A tyrosine on one of the target's loops, just after an asparagine and a glycine, offers a binder both an aromatic ring to lean on and backbone groups to hydrogen-bond with. The target is an IS200/IS605 family transposase from Bacteroidota, possibly a single domain of it, and the binder is a nanobody of 122 residues. The structures here are models, and every effect on binding is a prediction drawn from them, not a measurement.

Target sequence: MANPYKKVYLHIVFAVKHRQALLGKDWRDKVFAYIAGILNKRGHYSLAVNGYNDHVHIFFDYSCKELISDLVREIKKASNQYIVENIFTKNKFEWHNGYAVFSVGYRDKEIF

Starting nanobody: QVQLVESGGGLVQAGASLRLSCAASGSVFSDGLKMMGWYRQAPGKQRELVAAIYLGINLTNYADSVKGRFTISRDRAKNMVYLQMNSLKPEDTAVYYCNFAVFYEDGKKESWGQGTQVTVSS

The two are predicted to dock like this:
Amino acid sequence: MANPYKKVYLHIVFAVKHRQALLGKDWRDKVFAYIAGILNKRGHYSLAVNGYNDHVHIFFDYSCKELISDLVREIKKASNQYIVENIFTKNKFEWHNGYAVFSVGYRDKEIF
Amino acid sequence: QVQLVESGGGLVQAGASLRLSCAASGSVFSDGLKMMGWYRQAPGKQRELVAAIYLGINLTNYADSVKGRFTISRDRAKNMVYLQMNSLKPEDTAVYYCNFAVFYEDGKKESWGQGTQVTVSS
Repeated sequence: MANPYKKVYLHIVFAVKHRQALLGKDWRDKVFAYIAGILNKRGHYSLAVNGYNDHVHIFFDYSCKELISDLVREIKKASNQYIVENIFTKNKFEWHNGYAVFSVGYRDKEIF
Repeated sequence: QVQLVESGGGLVQAGASLRLSCAASGSVFSDGLKMMGWYRQAPGKQRELVAAIYLGINLTNYADSVKGRFTISRDRAKNMVYLQMNSLKPEDTAVYYCNFAVFYEDGKKESWGQGTQVTVSS
């Protein structure tokens, strides 16, 4: 039998850069759903995408087929474009530089 | 480089409270995402995140096993991070470590304290 892929669950956090261009309550869920779509399209499995007005939590089954840094860069780029194209905010929207990533055990998975 | 010094550990009875302190010193000039956290490691177990506070955003996180009992807080003026541990249980027995992390697009840098022992007797 071939060596199967290992299950790798990750939790990613990144933040909004500008206080004047936060994630609005009436549209942030659309952004979270869009991010989930990016993950799935790239061959990962989205388990949860949520957050608040100044950050995003991403919990997913990581496929191990691309660098995490490349994935996050694409998520930020595409979701920024999505926000701008839909004119969700009047102010300049940018994601903060950097992201946190943690591996998640079975027990921690249930928390997210 | 940031240096971290934990204090406040000890031996207590089940149901008691303890407050851990983490004094941070040194400098970090960075635009990365900053986090201070408390981890713990019990004998024979992997080190686990207990609580985290992100600097610059409104986000704190807790392990499910401590939610409602433990509170992380920060005194920005004193450059201190605290872990208030209430309703302690024997399963909270561990070495507790303070952590400071800066997350970049292409990696992270982190610092760890030496750890402080917390022992909860039944």

Residues are numbered sequentially along each chain, not by an antibody scheme. That tyrosine is the target's Tyr99. In the starting design, which is the first running best, Leu33 of CDR1 rests against it, while Asp31 hydrogen-bonds to the target's Asn97. CDR2 lies over the target's strands and its loop residue Asp54, and CDR3 reaches the target's Gly98, Tyr99, Ala100 and helical Lys76. All mutations are made in the nanobody.

Round 1 tries p.Asn58Pro in CDR2, which is predicted to destabilize the complex severely. The backbone of Asn58 hydrogen-bonds to the target's Asp54, whereas the variant has no reliable binding pose. Proline lacks an amide hydrogen and restricts the backbone, which may be costly in the loop as it stands. The starting design is kept.

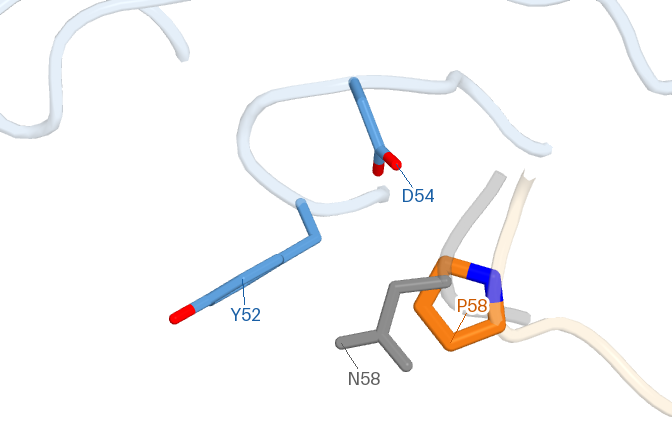
The p.Asn58Pro mutation near the target's Tyr52 and Asp54, with the old side chain gray, the new one orange and target residues blue. Each close-up shows one of several predicted models, with close polar atoms joined by dashes; the description keeps to bonds found in a majority of the models.

In round 2, p.Phe103Leu in CDR3 is expected to hurt badly and is set aside. Phe103 lies against the target's Tyr99 and Ala100, and with leucine the model finds no convincing placement. A branched aliphatic side chain may fit this spot less well than a flat ring.

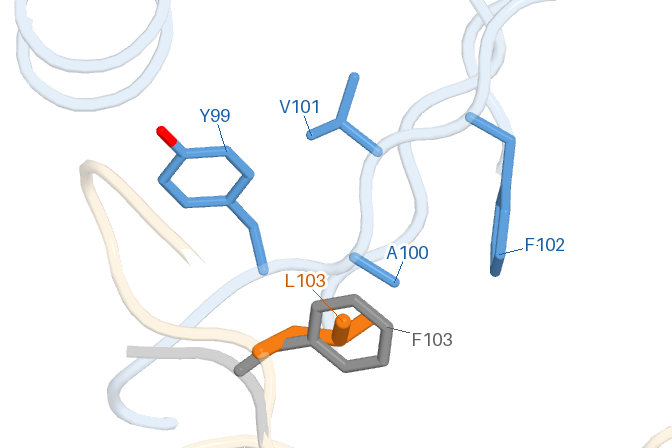
The p.Phe103Leu variant, laid onto the earlier pose, beside the target's Tyr99, Ala100, Val101 and Phe102.

Round 3 combines p.Tyr54Phe with p.Asn58Pro, both in CDR2, and the modelled interface improves. Tyr54 touches the target's Ala100; Phe54, without the hydroxyl, also reaches the target's Val13 and Phe102, a nonpolar patch that plausibly suits a plain ring. Pro58 only grazes the target's Asp54 and His55. Elsewhere, framework Leu49 meets the target's Phe102, and Glu105 settles against the target's Lys76 while giving up its packing on Gly98 and its hydrogen bond to Tyr99.

The same proline is harmful alone, so its effect depends on its neighbor. Phe54 is not tested separately, leaving open whether the proline contributes or is merely tolerated. Both mutations enter the running best.

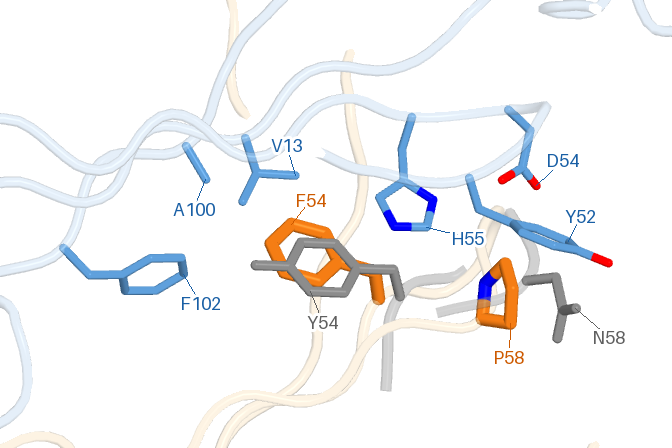
The p.Tyr54Phe and p.Asn58Pro mutations among the target's Val13, Asp54, His55, Ala100 and Phe102.

Round 4 pairs p.Ile57Asn in CDR2 with p.Phe103Ile, a combination predicted to be very harmful. Ile57 sits against the target's Ala15, Asp54 and His55, and Phe103 against Tyr99 and Ala100; the variant has no dependable pose. Lost nonpolar packing at either position could be responsible, and neither mutation is kept.

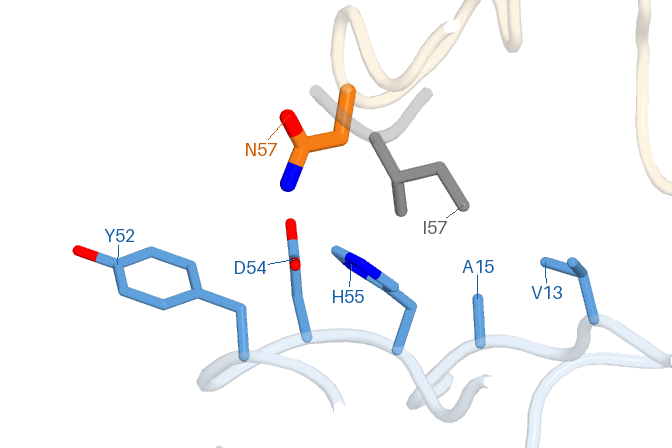
The p.Ile57Asn mutation, laid onto the earlier pose, near the target's Ala15, Asp54 and His55.

With p.Asp106Asn in CDR3, round 5 sees the modelled interface deteriorate sharply, and the running best stands. Asp106 has no persistent contact with the target, yet swapping its carboxylate for an amide leaves the nanobody without a clear docking position. The contacts do not explain this.

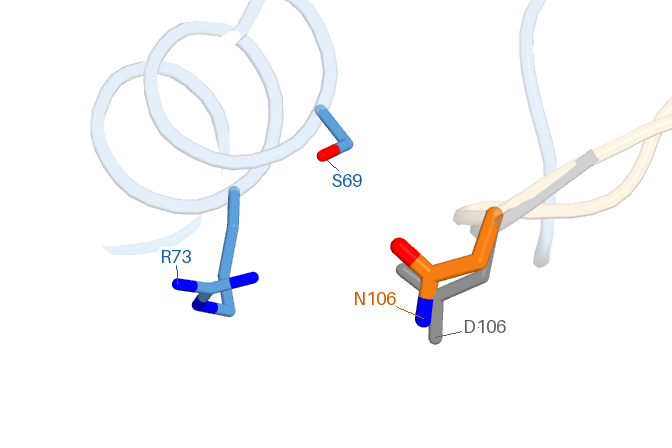
The p.Asp106Asn mutation with the target's Ser69 and Arg73.

Round 6 introduces p.Glu105Pro in CDR3, which is predicted to destabilize the complex greatly and is dropped. Glu105 packs and forms a salt bridge with the target's Lys76, and hydrogen-bonds to the backbone of its Gly98. Proline can supply neither polar interaction and may also distort the loop, and no trustworthy pose emerges.

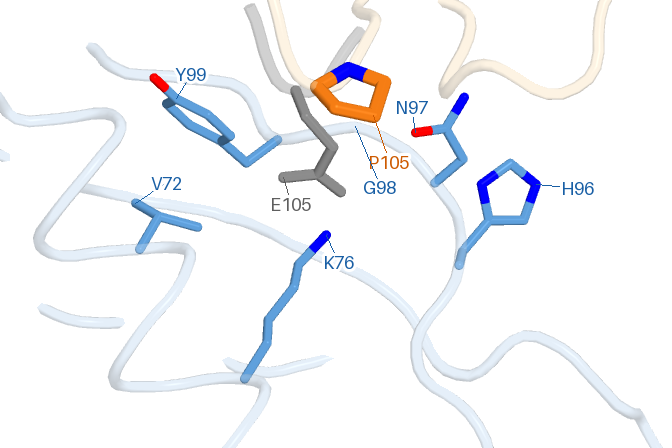
The p.Glu105Pro variant, laid onto the earlier pose, near the target's Lys76, Asn97, Gly98 and Tyr99.

The mutation in round 7, p.Asp106Ile, is expected to hurt a great deal, so the aspartate stays. Again the pose becomes uncertain with no direct contact to account for it. Since a polar and a nonpolar replacement fare alike, the negative charge may matter, perhaps to the shape of CDR3 or through longer-range attraction.

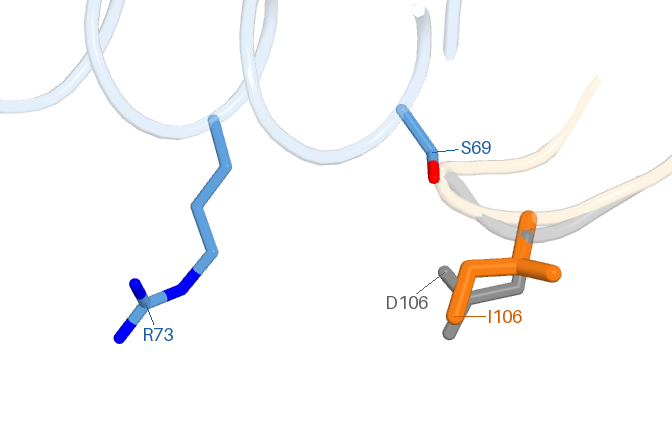
The p.Asp106Ile mutation with the target's Ser69 and Arg73.

Round 8 brings p.Leu59Tyr to CDR2, and it is predicted to stabilize the complex substantially. Leu59 by now touches the target's Val13 and His57; tyrosine keeps both and extends to His11, although the binder's Phe54 loses touch with Val13. A larger aromatic side chain probably covers this histidine-rich strand surface more fully. Tyr59 joins the running best.

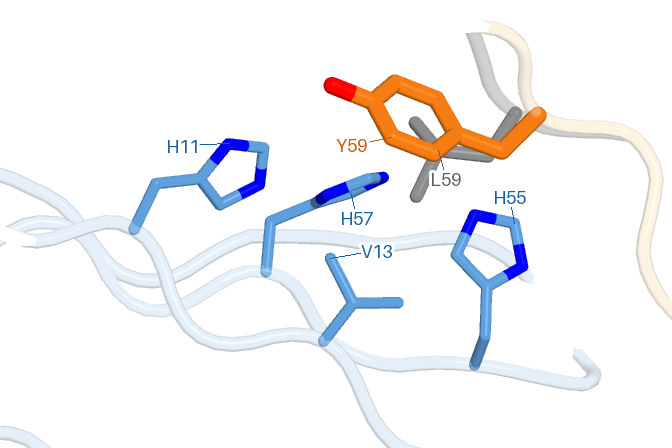
The p.Leu59Tyr mutation against the target's His11, Val13, His55 and His57.

In round 9, p.Leu33Val in CDR1 is predicted to be strongly harmful and is discarded. Leu33 packs against the target's Tyr99 and shares a main-chain hydrogen bond with its Asn97; the valine variant cannot be placed with confidence. Shorter and branched closer to the backbone, valine may miss the ring or disturb that bond.

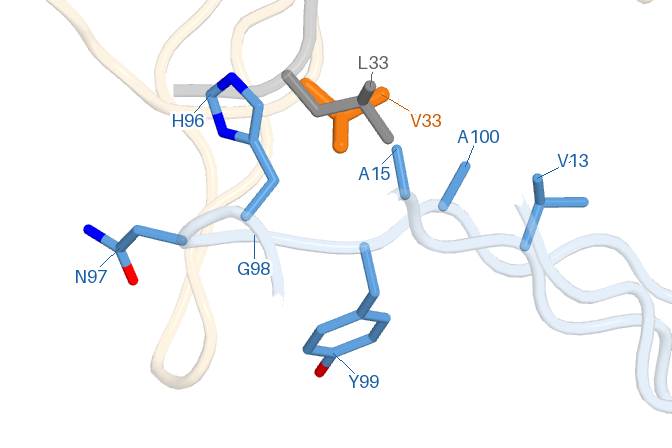
The p.Leu33Val mutation beside the target's Asn97, Gly98, Tyr99 and Ala100.

Round 10 tests p.Glu105Gln, and the modelled interface deteriorates. The glutamate's links to the target's Lys76 and Gly98 disappear. Glutamine instead hydrogen-bonds to the backbone of the target's Ser69, lies against Arg73 and Tyr99, and bonds to Asn97 through its own backbone. The binder's Asp31 also gains a backbone hydrogen bond to the target's His96, and Asp106 a salt bridge with Arg73. These additions apparently fail to replace the charge pair with Lys76, and Glu105 is retained.

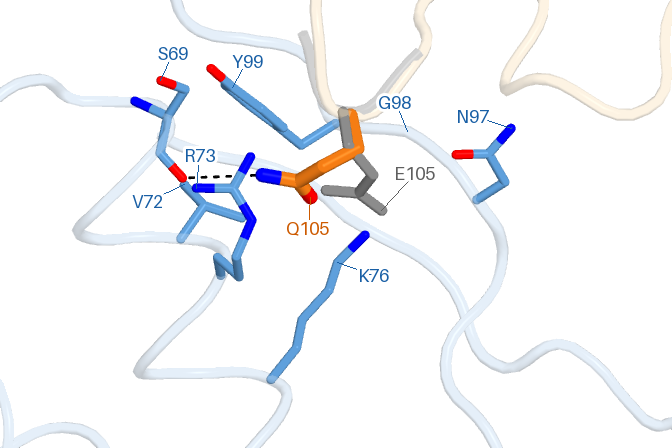
The p.Glu105Gln mutation among the target's Ser69, Arg73, Lys76, Asn97, Gly98 and Tyr99.

Round 11 makes p.Phe103Met, which is predicted to be harmless but brings no clear gain. Methionine keeps the contact with the target's Tyr99 and loses Ala100, while the binder's Leu33 picks up the target's Gly98 and Phe54 regains Val13. An aromatic ring thus seems dispensable, and a flexible, unbranched chain may adapt where leucine, in the starting design, does not. The running best keeps Phe103.

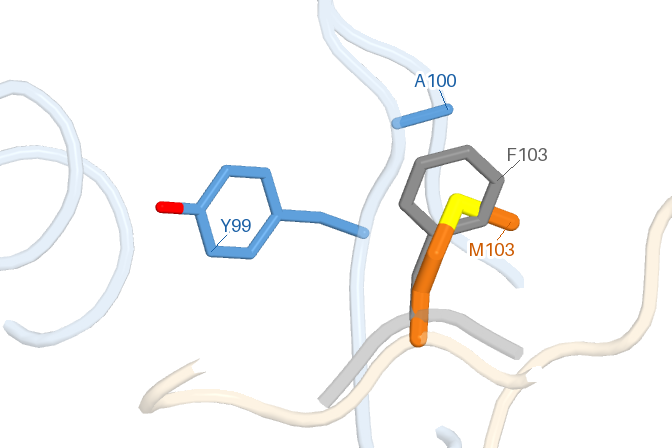
The p.Phe103Met mutation next to the target's Tyr99 and Ala100.

In round 12, p.Tyr104Leu in CDR3 is expected neither to help nor to hurt. Tyrosine and leucine both just brush the target's Asn97, Gly98 and Tyr99, so there is probably little to gain or lose in the exchange. Tyr104 remains.

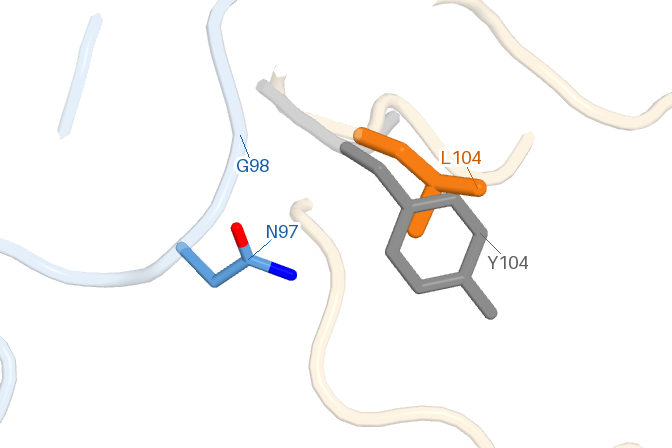
The p.Tyr104Leu mutation near the target's Asn97 and Gly98.

Round 13 tries p.Glu105Asp, which is predicted to be helpful. Aspartate preserves the packing and salt bridge with the target's Lys76 and the hydrogen bond to the Gly98 backbone. It also rests against the target's Asn97 and bonds to it through its own backbone, while the binder's Leu33 gains Gly98 and Tyr104 closes on Asn97. The shorter side chain seems to draw CDR3 nearer the target loop without sacrificing the charge. Asp105 is carried forward.

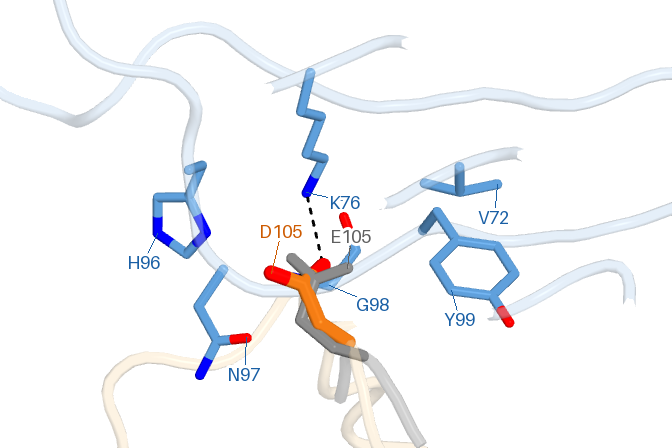
The p.Glu105Asp mutation with the target's Lys76, Asn97, Gly98 and Tyr99.

Round 14 applies p.Phe103Asp and p.Asp105Asn together, and they are predicted to destabilize the complex heavily. No credible pose remains. One puts a charge where a ring met the target's Tyr99 and Ala100, and the other removes the charge facing its Lys76. Their effects cannot be separated, and both are dropped.

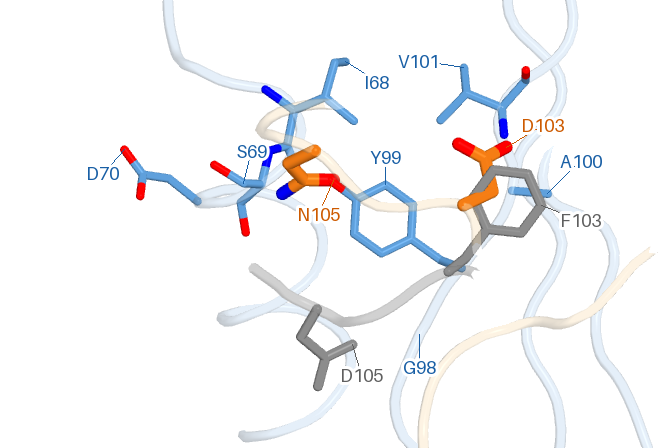
The p.Phe103Asp and p.Asp105Asn variant, laid onto the earlier pose, near the target's Ser69, Gly98, Tyr99 and Ala100.

In round 15, p.Phe103Gly is expected to hurt, and the running best is unchanged. Packing on the target's Tyr99 and Ala100 gives way to glancing contact with Asn97, Gly98 and Tyr99, and the binder's Tyr59 loses the target's Val13. The missing side chain is the likely cost. A pose survives, unlike with leucine, so either a poor fit is worse than a gap or the mutations adopted since then cushion the loss.

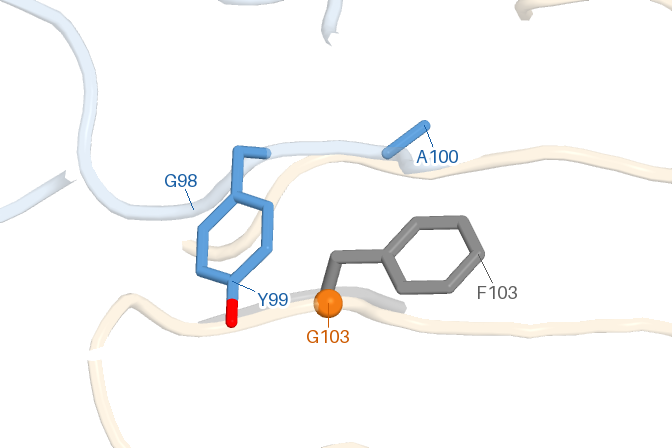
The p.Phe103Gly mutation beside the target's Gly98, Tyr99 and Ala100.

Round 16 couples p.Ile57Asp with p.Asp105His, and the modelled interface deteriorates drastically, leaving no well-defined pose. Ile57 lies against the target's Asp54 and His55, where a new carboxylate could be repelled by the aspartate. Histidine at 105 meanwhile gives up the negative charge that pairs with the target's Lys76. Either could be to blame, and neither is adopted.

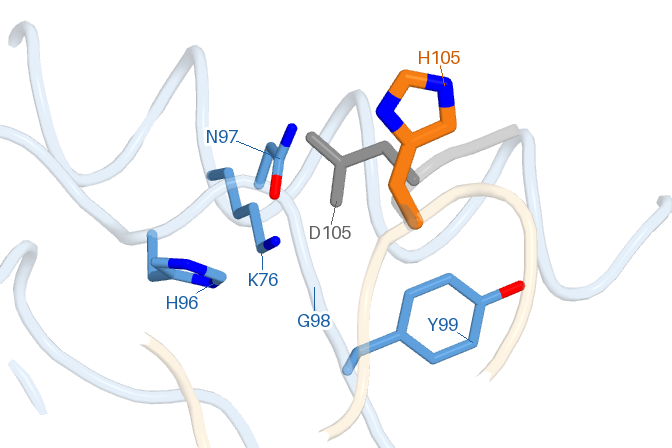
The p.Asp105His mutation near the target's Lys76, Asn97, Gly98 and Tyr99.

Round 17 makes p.Phe54Arg, which is predicted to be very harmful and is not kept. Phe54 sits on the target's Ala100 and Phe102, and with arginine the placement becomes unreliable. This nonpolar patch probably offers little to compensate a charged group for leaving water.

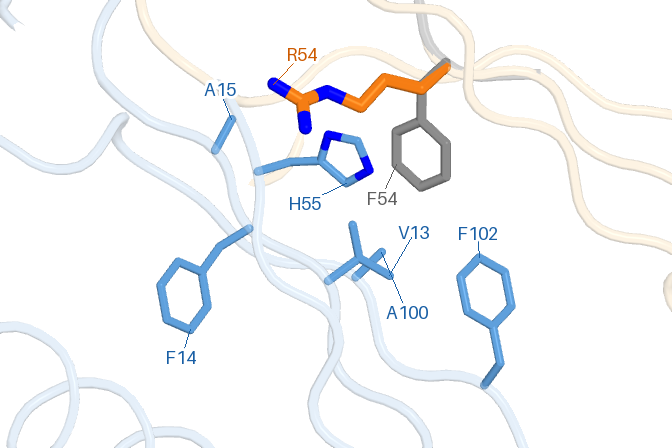
The p.Phe54Arg variant, laid onto the earlier pose, near the target's Val13, Ala100 and Phe102.

The best design overall carries p.Tyr54Phe, p.Asn58Pro, p.Leu59Tyr and p.Glu105Asp. It has a confidently modelled interface and is predicted to bind far better than the starting nanobody.

Final sequence: QVQLVESGGGLVQAGASLRLSCAASGSVFSDGLKMMGWYRQAPGKQRELVAAIFLGIPYTNYADSVKGRFTISRDRAKNMVYLQMNSLKPEDTAVYYCNFAVFYDDGKKESWGQGTQVTVSS

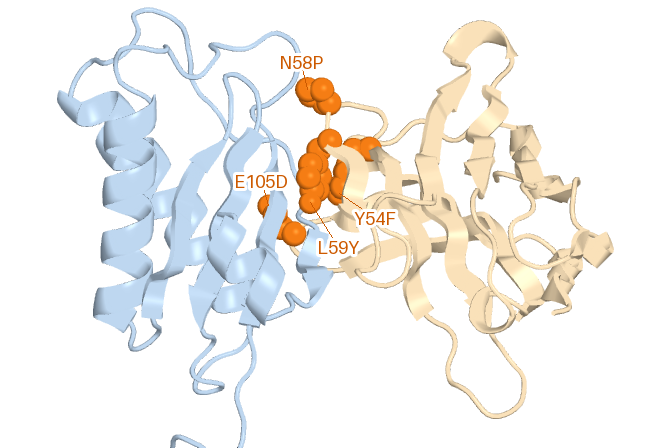
The whole final complex, with the target pale blue, the nanobody pale orange and the side chains that differ from the start as orange spheres.

On the target's strands, the predictions favor aromatic side chains from CDR2: tyrosine at 59 over His11, Val13 and His57, and phenylalanine at 54 over Ala100 and Phe102. The binder's Met35, Leu49 and Asn61 also gather around Phe102. Proline at 58 is favored only in company with Phe54, and Ile57 is worth keeping, though its replacements are tested only in pairs. The framework's Lys67 forms a salt bridge with the target's Asp108, with the binder's like-charged Asp64 close by; neither position is varied.

Along the target's Asn97 to Tyr99 loop, the predictions favor leucine at binder position 33, phenylalanine or methionine at 103, and an acid at 105, preferably aspartate, to pair with the target's Lys76 and hydrogen-bond to the Gly98 backbone. Position 104 accepts leucine as readily as tyrosine. They argue against arginine at 54, valine at 33, leucine or glycine at 103, and losing the negative charge at either 105 or 106, even though Asp106 has no steady contact with the target.